Side-chain swaps in a minibinder against an N4 Gp49/Sf6 Gp66 family protein

The site on this target, an N4 Gp49/Sf6 Gp66 family protein, posed a problem of mixed chemistry. Methionines, branched hydrocarbon side chains and aromatic rings lay among glutamates, lysines and asparagines. A binder had to cover the oily surface without stripping water from polar groups and leaving them unpaired.

Target sequence: MKLPAEFKPNTEIQEMMEELGCTGKRVKPQDIVDRIEEIDFQTVTLAGNKFMYCGIKMKGGFVVVGKPATCIDPENWRDQIGRQVSFNNTFEEIYKLEAYRKMSA

Starting minibinder, 93 residues: SSPEERREMVRELVLLVRELVEETGGDAEEFARLLMESPAYKNPEMLELIMQNAFDIFPQLMVGKPGATMEMIDDIFRVKNQFLQQVAEEQQQ

Computed backbone of the complex, before any changes:
């Protein structure tokens, strides 16, 4: 699956970390990205407010859904901001799972 | 600034964050405090890099320390938002 540019990790930083010998056990965002199989967004209206959820399916079929992006005033809603925020929230949940996977092995 | 100058600033940022992971023992609040006290915070170009990247680098390294916890990871994400809000605010004195 091709990840949109706005969701890709900063390669400049990752390359510098490798150059400086940050080679011990660590969470690498690219390792999470490489395991993403599917990204899905859905916006719902609940009690008059908009909520955008981001679901991410990982290789093996495991699905993670983080906290939604929300905007109390629907007139201030921006779809691209909702996508970025909801993706980040879900990615943060996956980050914790990746930390467990790598550090408890 | 030139591509070479930017590369040196990125190097400086990664080294700073790595040092602060050790100095703070992975504590997010202390990390934010020491960032704000650092000379890099006062340099507009470095501050921009800090805002964009420091809180992404820190947890990548912090989780490799013995005793890292899920709560510490959550703390980094929370403190990032507080830090960015504080940088955006003007002095209120």
């Amino acid at each position: 699956m091709k990840l949109p540019a706005e969701f890709k990790p900063n390669t400049e930083i990752q390359e510098m970390m490798e150059e400086l010998g940050c080679t011990g056990k660590r969470v690498k965002p690219q390792d999470i990205v490489d395991r993403i199989e599917e990204i899905d967004f859905q916006t719902v209206t609940l009690a008059g407010n908009k909520f955008m959820y981001c679901g991410i399916k990982m290789k093996g079929g495991f699905v993670v859904v983080g906290k939604p992006a929300t905007c109390i005033d629907p007139e201030n809603w921006r779809d691209q901001i909702g996508r970025q925020v909801s993706f980040n929230n879900t990615f943060e949940e996956i980050y914790k799972l990746e930390a467990y996977r790598k550090m408890s092995a | 600034s030139s591509p070479e100058e930017r590369r040196e600033m990125v190097r400086e940022l990664v080294l700073l964050v790595r040092e602060l992971v050790e100095e703070t023992g992975g504590d997010a609040e202390e990390f934010a405090r020491l960032l704000m006290e650092s000379p890099a915070y006062k340099n507009p170009e470095m501050l921009e890099l800090i805002m964009q990247n420091a809180f992404d680098i820190f947890p990548q390294l912090m989780v490799g320390k013995p005793g890292a916890t899920m709560e510490m990871i959550d703390d980094i994400f929370r403190v990032k938002n507080q830090f960015l809000q504080q940088v955006a605010e003007e002095q209120q004195q």

All structures were modeled, so every effect on binding is a prediction rather than a measurement. Each design made swaps in the template, meaning the best binder up to that point.

1. V10N with I73W scored below the template. In helix 1, binder Val10 had rested against target Glu12 and Met16, whereas asparagine met Ile13. In helix 4, tryptophan extended the contact with target Lys96 to Tyr95 and Ala99, but binder Val63 lost Ala99. Either a polar amide on oily surface or crowding by the ring could have been responsible.

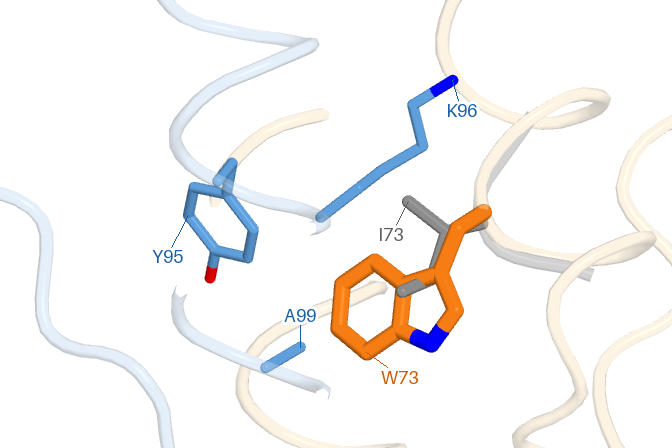
I73W beside target Tyr95, Lys96 and Ala99, with the old side chain gray, the new one orange and target residues blue. The close-ups each come from a single predicted structure, whose polar contacts are dashed; the discussion ignores those that don't recur across predictions.

2. A32E with D74E left predicted affinity about the same. Binder position 32 had no lasting contact with the target in either form. At position 74, glutamate reproduced aspartate's packing and salt bridge with target Lys96, as suits a swap that preserves charge. The template stayed unchanged.

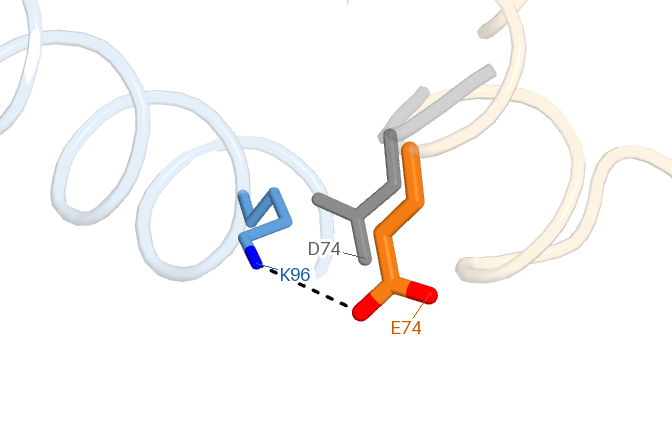
D74E beside target Lys96.

3. V10A and M70Q together scored level with the template and were not kept. Alanine only grazed target Ile13 and Met16, and glutamine gave up methionine's contact with target Lys96. A new salt bridge between binder Lys80 and target Glu92 may have offset the thinner packing.

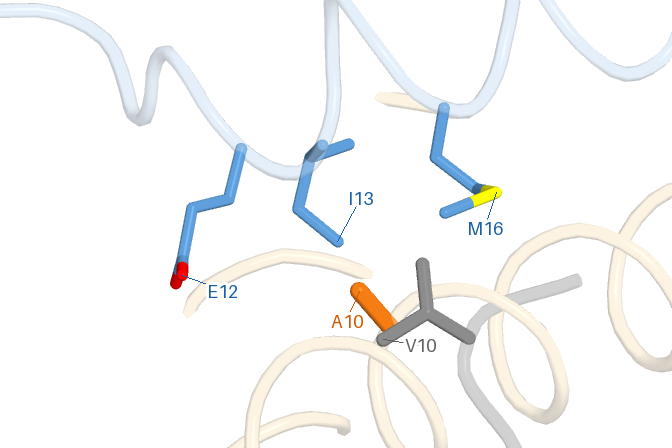
V10A with target Glu12, Ile13 and Met16.

4. Q60N with V63I was computed to be neutral. In helix 3, binder Gln60 had hydrogen-bonded to target Gln14 and Arg26 while touching Met17, Val27 and Pro29. The shorter asparagine lay against Arg26 and bonded to the Val27 backbone, and binder Ile63 reached target Met103 in place of Ala99. The new contacts apparently balanced the old, and neither swap was retained.

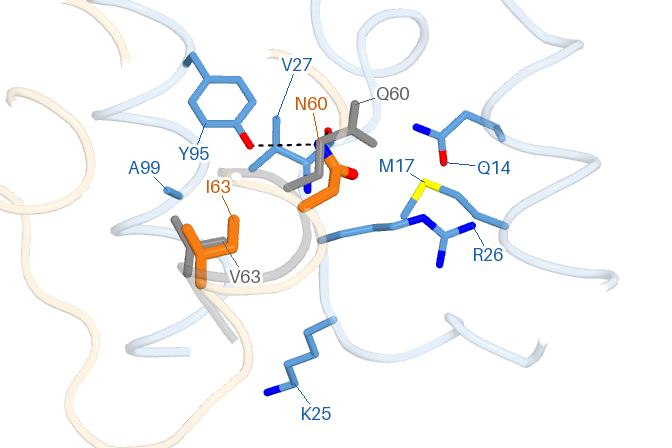
Q60N and V63I among target Gln14, Met17, Arg26, Val27, Tyr95 and Ala99.

5. Q60M with F77M was predicted to diminish binding. Binder Met60 still touched target Met17 and Pro29 but lacked glutamine's hydrogen bonds to Gln14 and Arg26. Binder Met77 kept target Glu92 but lost Tyr95, which the phenyl ring had covered. Removing either the amide or the ring could have caused the decline.

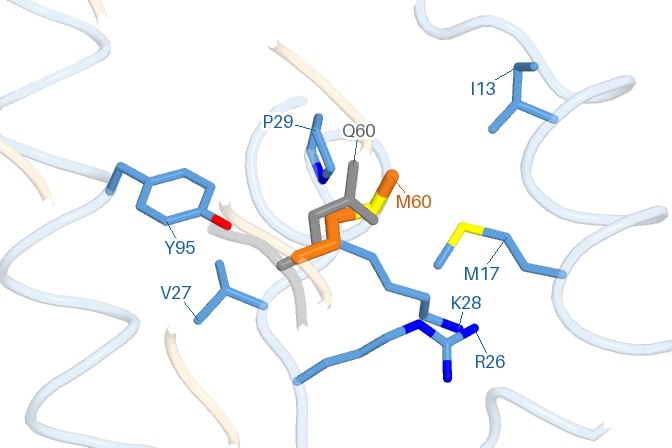
Q60M near target Met17, Arg26, Val27, Pro29 and Tyr95.

6. R11H with V87A scored above the template. Binder His11 stayed against target Met16 and Leu20 without arginine's salt bridge to Glu19, while position 87 made no stable contact. The binder shifted, bringing its Val10, Arg18 and Phe55 against target Ile13, Cys22 and Asn88, respectively. This repositioning may explain the gain, though neither swap was tested alone. Both entered the template.

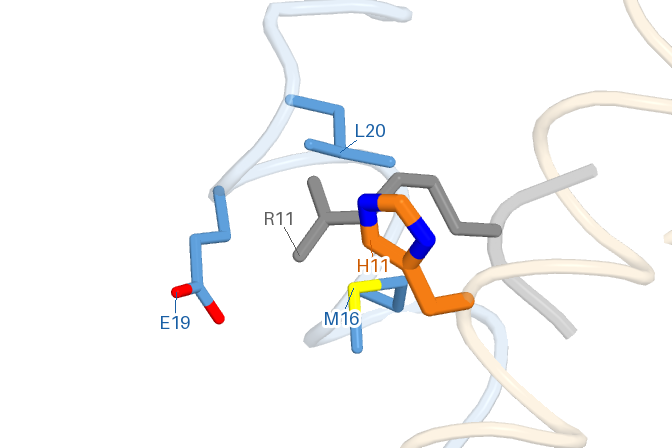
R11H beside target Met16, Glu19 and Leu20.

7. With F55I and K80L, predicted affinity decreased. Binder Phe55 had spanned target Pro29, Asn88, Phe91 and Glu92, of which isoleucine reached only Phe91. Leucine could replace neither the hydrogen bond from binder Lys80 to target Asn88 nor its salt bridge to Glu92. Both swaps thus removed contacts from the same patch, a likely source of the loss.

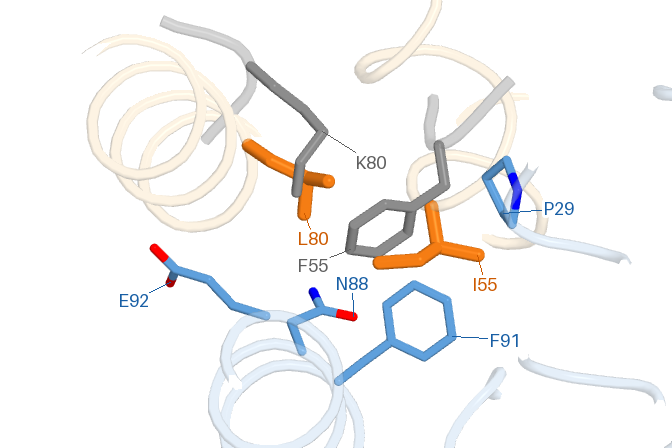
F55I and K80L with target Pro29, Asn88, Phe91 and Glu92.

8. E45R with D74E scored about even with the template and was not adopted. The charge reversal at binder position 45 involved no persistent target contact. Binder Glu74 kept the salt bridge to target Lys96 and added packing against it. The binder also shifted, its Ile57 regaining target Ile13 and Met17 as other contacts lapsed, seemingly an even trade.

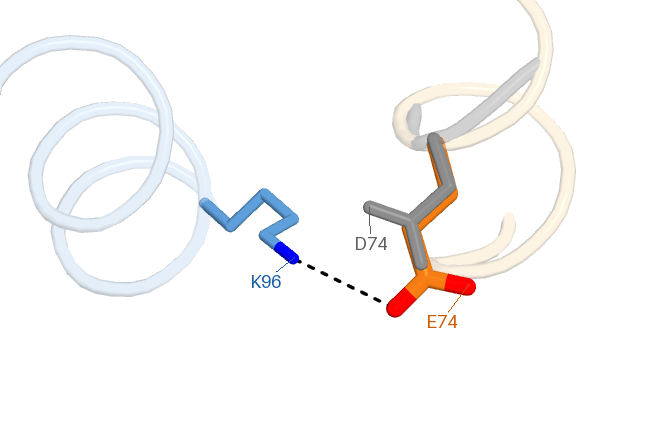
D74E next to target Lys96.

9. M62F with F77G was computed to be strongly unfavorable. In the template, binder Met62 and Phe77 both leaned on target Tyr95, and Phe77 also met Glu92. The new design could not be placed reliably, so its contacts were unknown. Glycine removes the ring and tends to destabilize helices, a plausible cause, although added bulk at position 62 may also have mattered.

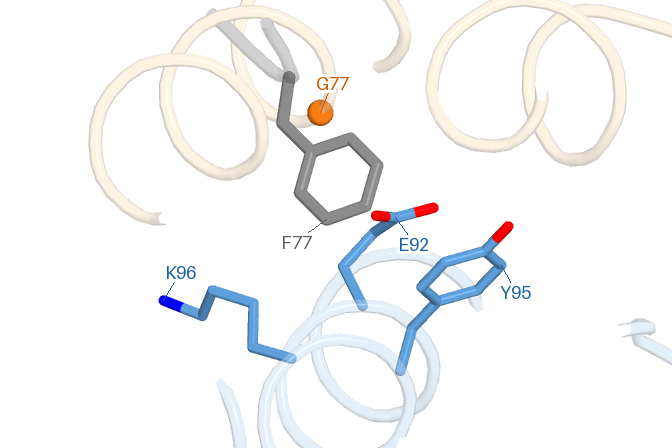
F77G with target Glu92, Tyr95 and Lys96.

10. V14L with Q60Y scored far below the template. Binder Val14 had nestled among target Ile13, Met16, Met17 and Leu20, and binder Gln60 also touched Met17. Enlarging both side chains may have overfilled this region, but the modeled complex was too uncertain to show it.

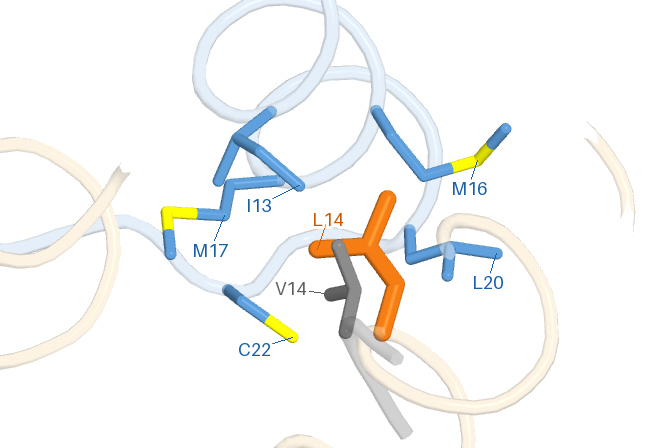
V14L, overlaid on the template's pose, with target Ile13, Met16, Met17, Leu20 and Cys22.

11. Predicted affinity decreased with L49Y and D74T. Where leucine had only brushed the surface, binder Tyr49 hydrogen-bonded to target Glu12 and lay against Ile13. Binder Thr74, however, replaced the salt bridge to target Lys96 with a hydrogen bond, and binder Lys80 lost its bond to target Asn88. These losses may have outweighed what tyrosine added.

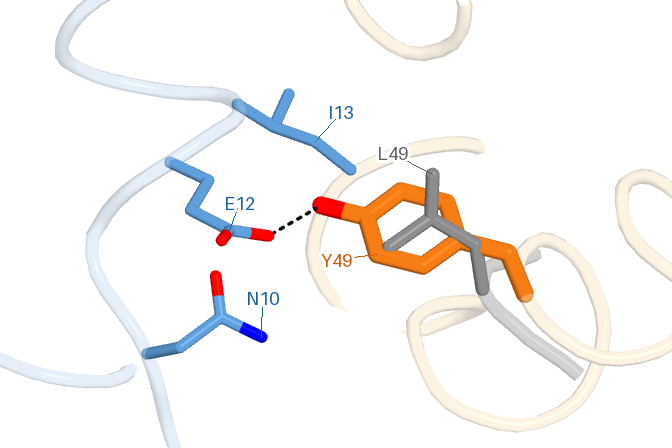
L49Y near target Asn10, Glu12 and Ile13.

12. H11R with F77E was predicted to diminish binding sharply. Binder Arg11 touched target Met16 and Leu20, just as histidine had. Binder Glu77 gave up the ring's packing against target Glu92 and Tyr95 and put a negative charge near Glu92, and the binder moved. Repulsion combined with lost packing seemed the likeliest explanation.

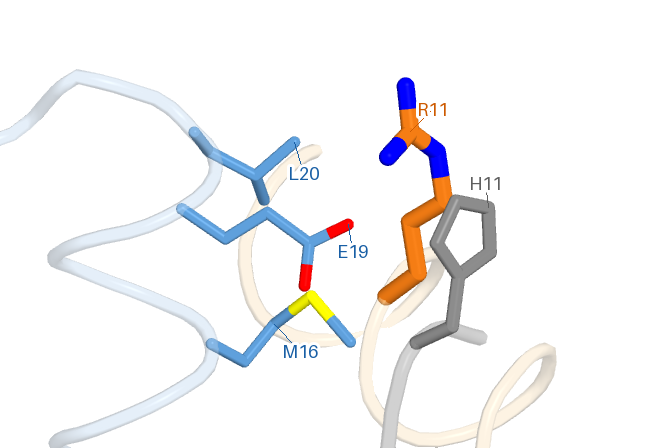
H11R beside target Met16, Glu19 and Leu20.

13. R18M with D74E was predicted to boost binding, and this design became the template. Binder Met18 kept arginine's contact with target Cys22, offering an uncharged partner for that fairly nonpolar residue. Binder Glu74 added packing to its salt bridge with target Lys96. Elsewhere, binder Ile57 regained target Ile13 and Met17, while binder Phe55 lost contacts. D74E had appeared in neutral designs, which hinted at a role for methionine without isolating it.

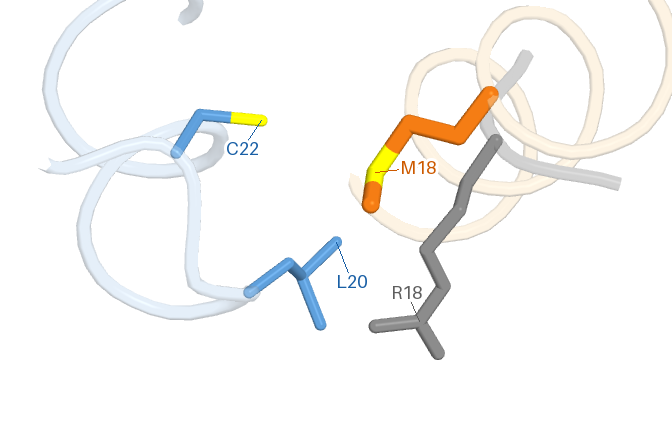
R18M with target Leu20 and Cys22.

14. G64Y with F77H scored far below the template. Tyrosine spread across target Lys25, Arg26, Val27, Ala99 and Met103, where glycine had made little contact, and histidine still met target Glu92 and Tyr95. Yet the binder shifted, separating its Ile57 from target Ile13 and Met17 and breaking its Gln60 hydrogen bond to target Gln14. That displacement, or the more polar ring at position 77, may have cost more than the new contacts supplied.

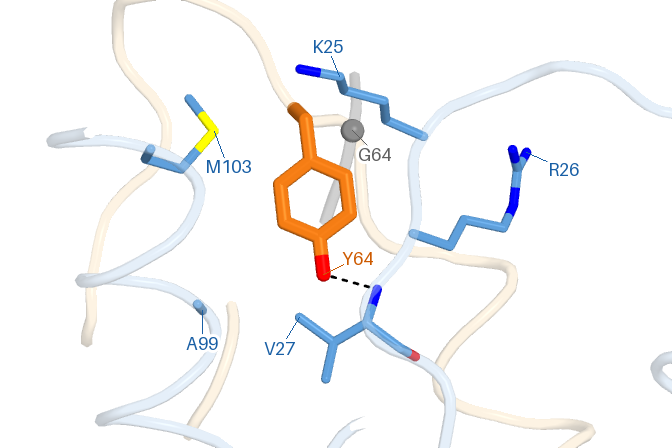
G64Y among target Lys25, Arg26, Val27, Ala99 and Met103.

15. With H11R and P59L, predicted affinity increased, and both swaps were carried forward. Binder Arg11 let go of target Leu20 but restored the salt bridge to Glu19. Binder Leu59 touched target Tyr95 as proline had, and binder Ile73 gained Tyr95 and Lys96. Leucine generally suits a helix better than proline, so the benefit could have come from the backbone, the packing or the charge pair.

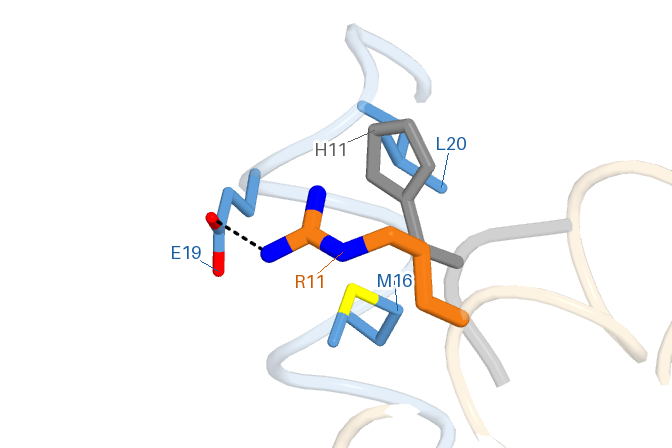
H11R with target Met16, Glu19 and Leu20.

16. M18I with Q60K was computed to be highly unfavorable. Isoleucine preserved the contact with target Cys22. Binder Lys60 kept only target Met17, losing glutamine's hydrogen bonds to Gln14 and Arg26 and its contact with Pro29, and the binder changed position. A positive charge probably fitted poorly between a methionine and an arginine.

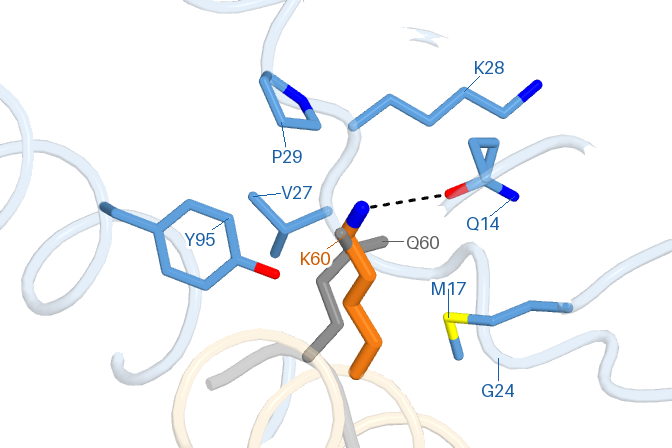
Q60K near target Gln14, Met17, Val27, Lys28, Pro29 and Tyr95.

17. Predicted affinity decreased steeply with P39E and E74D. Binder position 39, in a loop, had no lasting target contact. The shorter binder Asp74 held the salt bridge to target Lys96 but no longer packed against it, and binder Gln85 lost target Val85. These small changes did not explain so large a drop; removing proline may have loosened the loop.

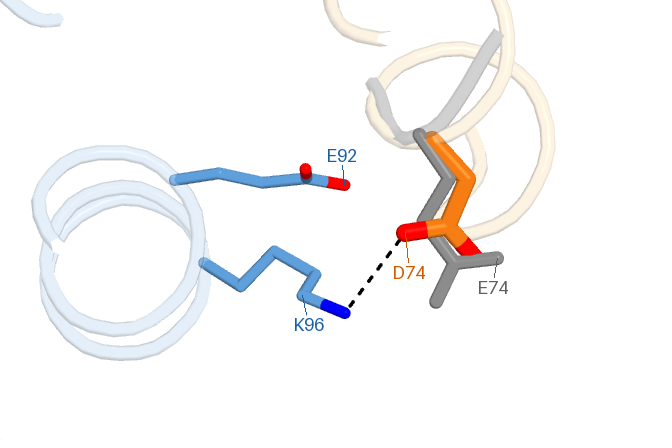
E74D beside target Glu92 and Lys96.

18. L59F with N81Y was predicted to diminish binding greatly. Binder Phe59 reached beyond target Tyr95 to Val27 and Ala99. Binder Asn81 had hydrogen-bonded to target Asn88 and Asn89 and touched Val85, whereas tyrosine found no stable partner. Losing that pairing of amides was a plausible cause, though the larger ring at position 59 may also have disturbed its neighbors.

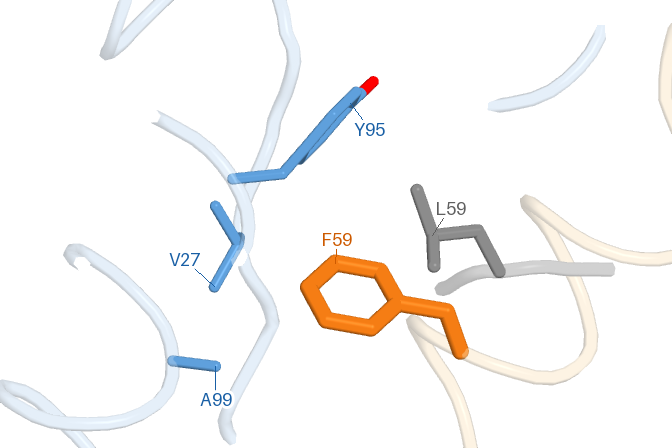
L59F with target Val27, Tyr95 and Ala99.

19. N53H with L61K scored below the template. Binder His53 kept target Ile13 and added Asn10. Binder Lys61 retained target Cys22 but lost Met17, which leucine had covered. Exchanging a hydrocarbon for a charge on this oily patch was the more evident liability, although the swaps were not separated.

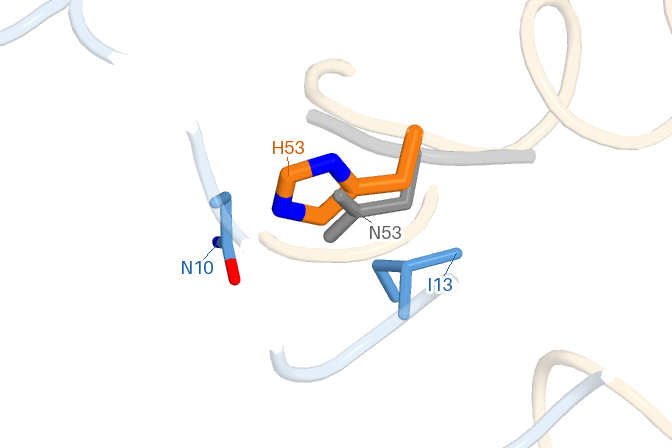
N53H near target Asn10 and Ile13.

Design 15 was the best overall and scored far above the starting binder, with a confidently predicted interface. It carried R18M, P59L, D74E and V87A, position 11 having returned to arginine.

Final sequence: SSPEERREMVRELVLLVMELVEETGGDAEEFARLLMESPAYKNPEMLELIMQNAFDIFLQLMVGKPGATMEMIEDIFRVKNQFLQQAAEEQQQ

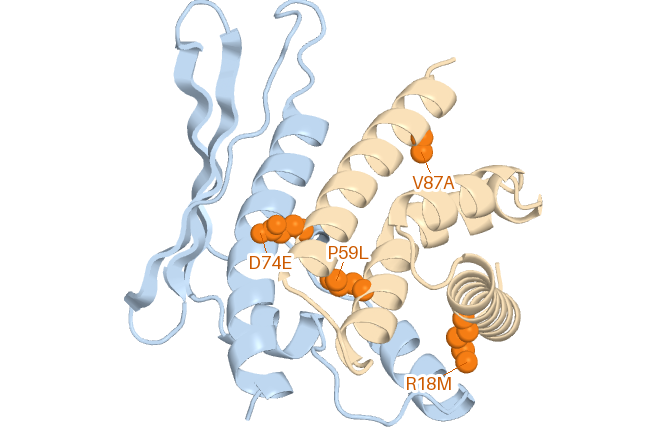
The final complex, with the target pale blue, the binder pale orange and side chains that differ from the start as orange spheres.

The predictions favored nonpolar cover for target Ile13, Met16, Met17, Leu20 and Cys22, supplied by binder Val10, Val14, Leu15, Met18, Ile57 and Leu61. Around target Tyr95, they favored aliphatic side chains at binder positions 59, 63 and 73 and phenylalanine at 77. Every design that replaced Phe77 scored lower, though each carried another swap as well.

The favored polar partners were an amide at binder position 60 near target Gln14 and Arg26, and another at 81 facing target Asn88 and Asn89. Binder arginines 6, 7 and 11 matched target Glu12 and Glu19, although histidine also served at 11, and glutamate at 74 matched target Lys96. With the caution that swaps came in pairs, the predictions argued against lysine at 60 or 61, an acid at 77, loss of the loop proline at 39, and large rings that gained contacts while existing ones were lost.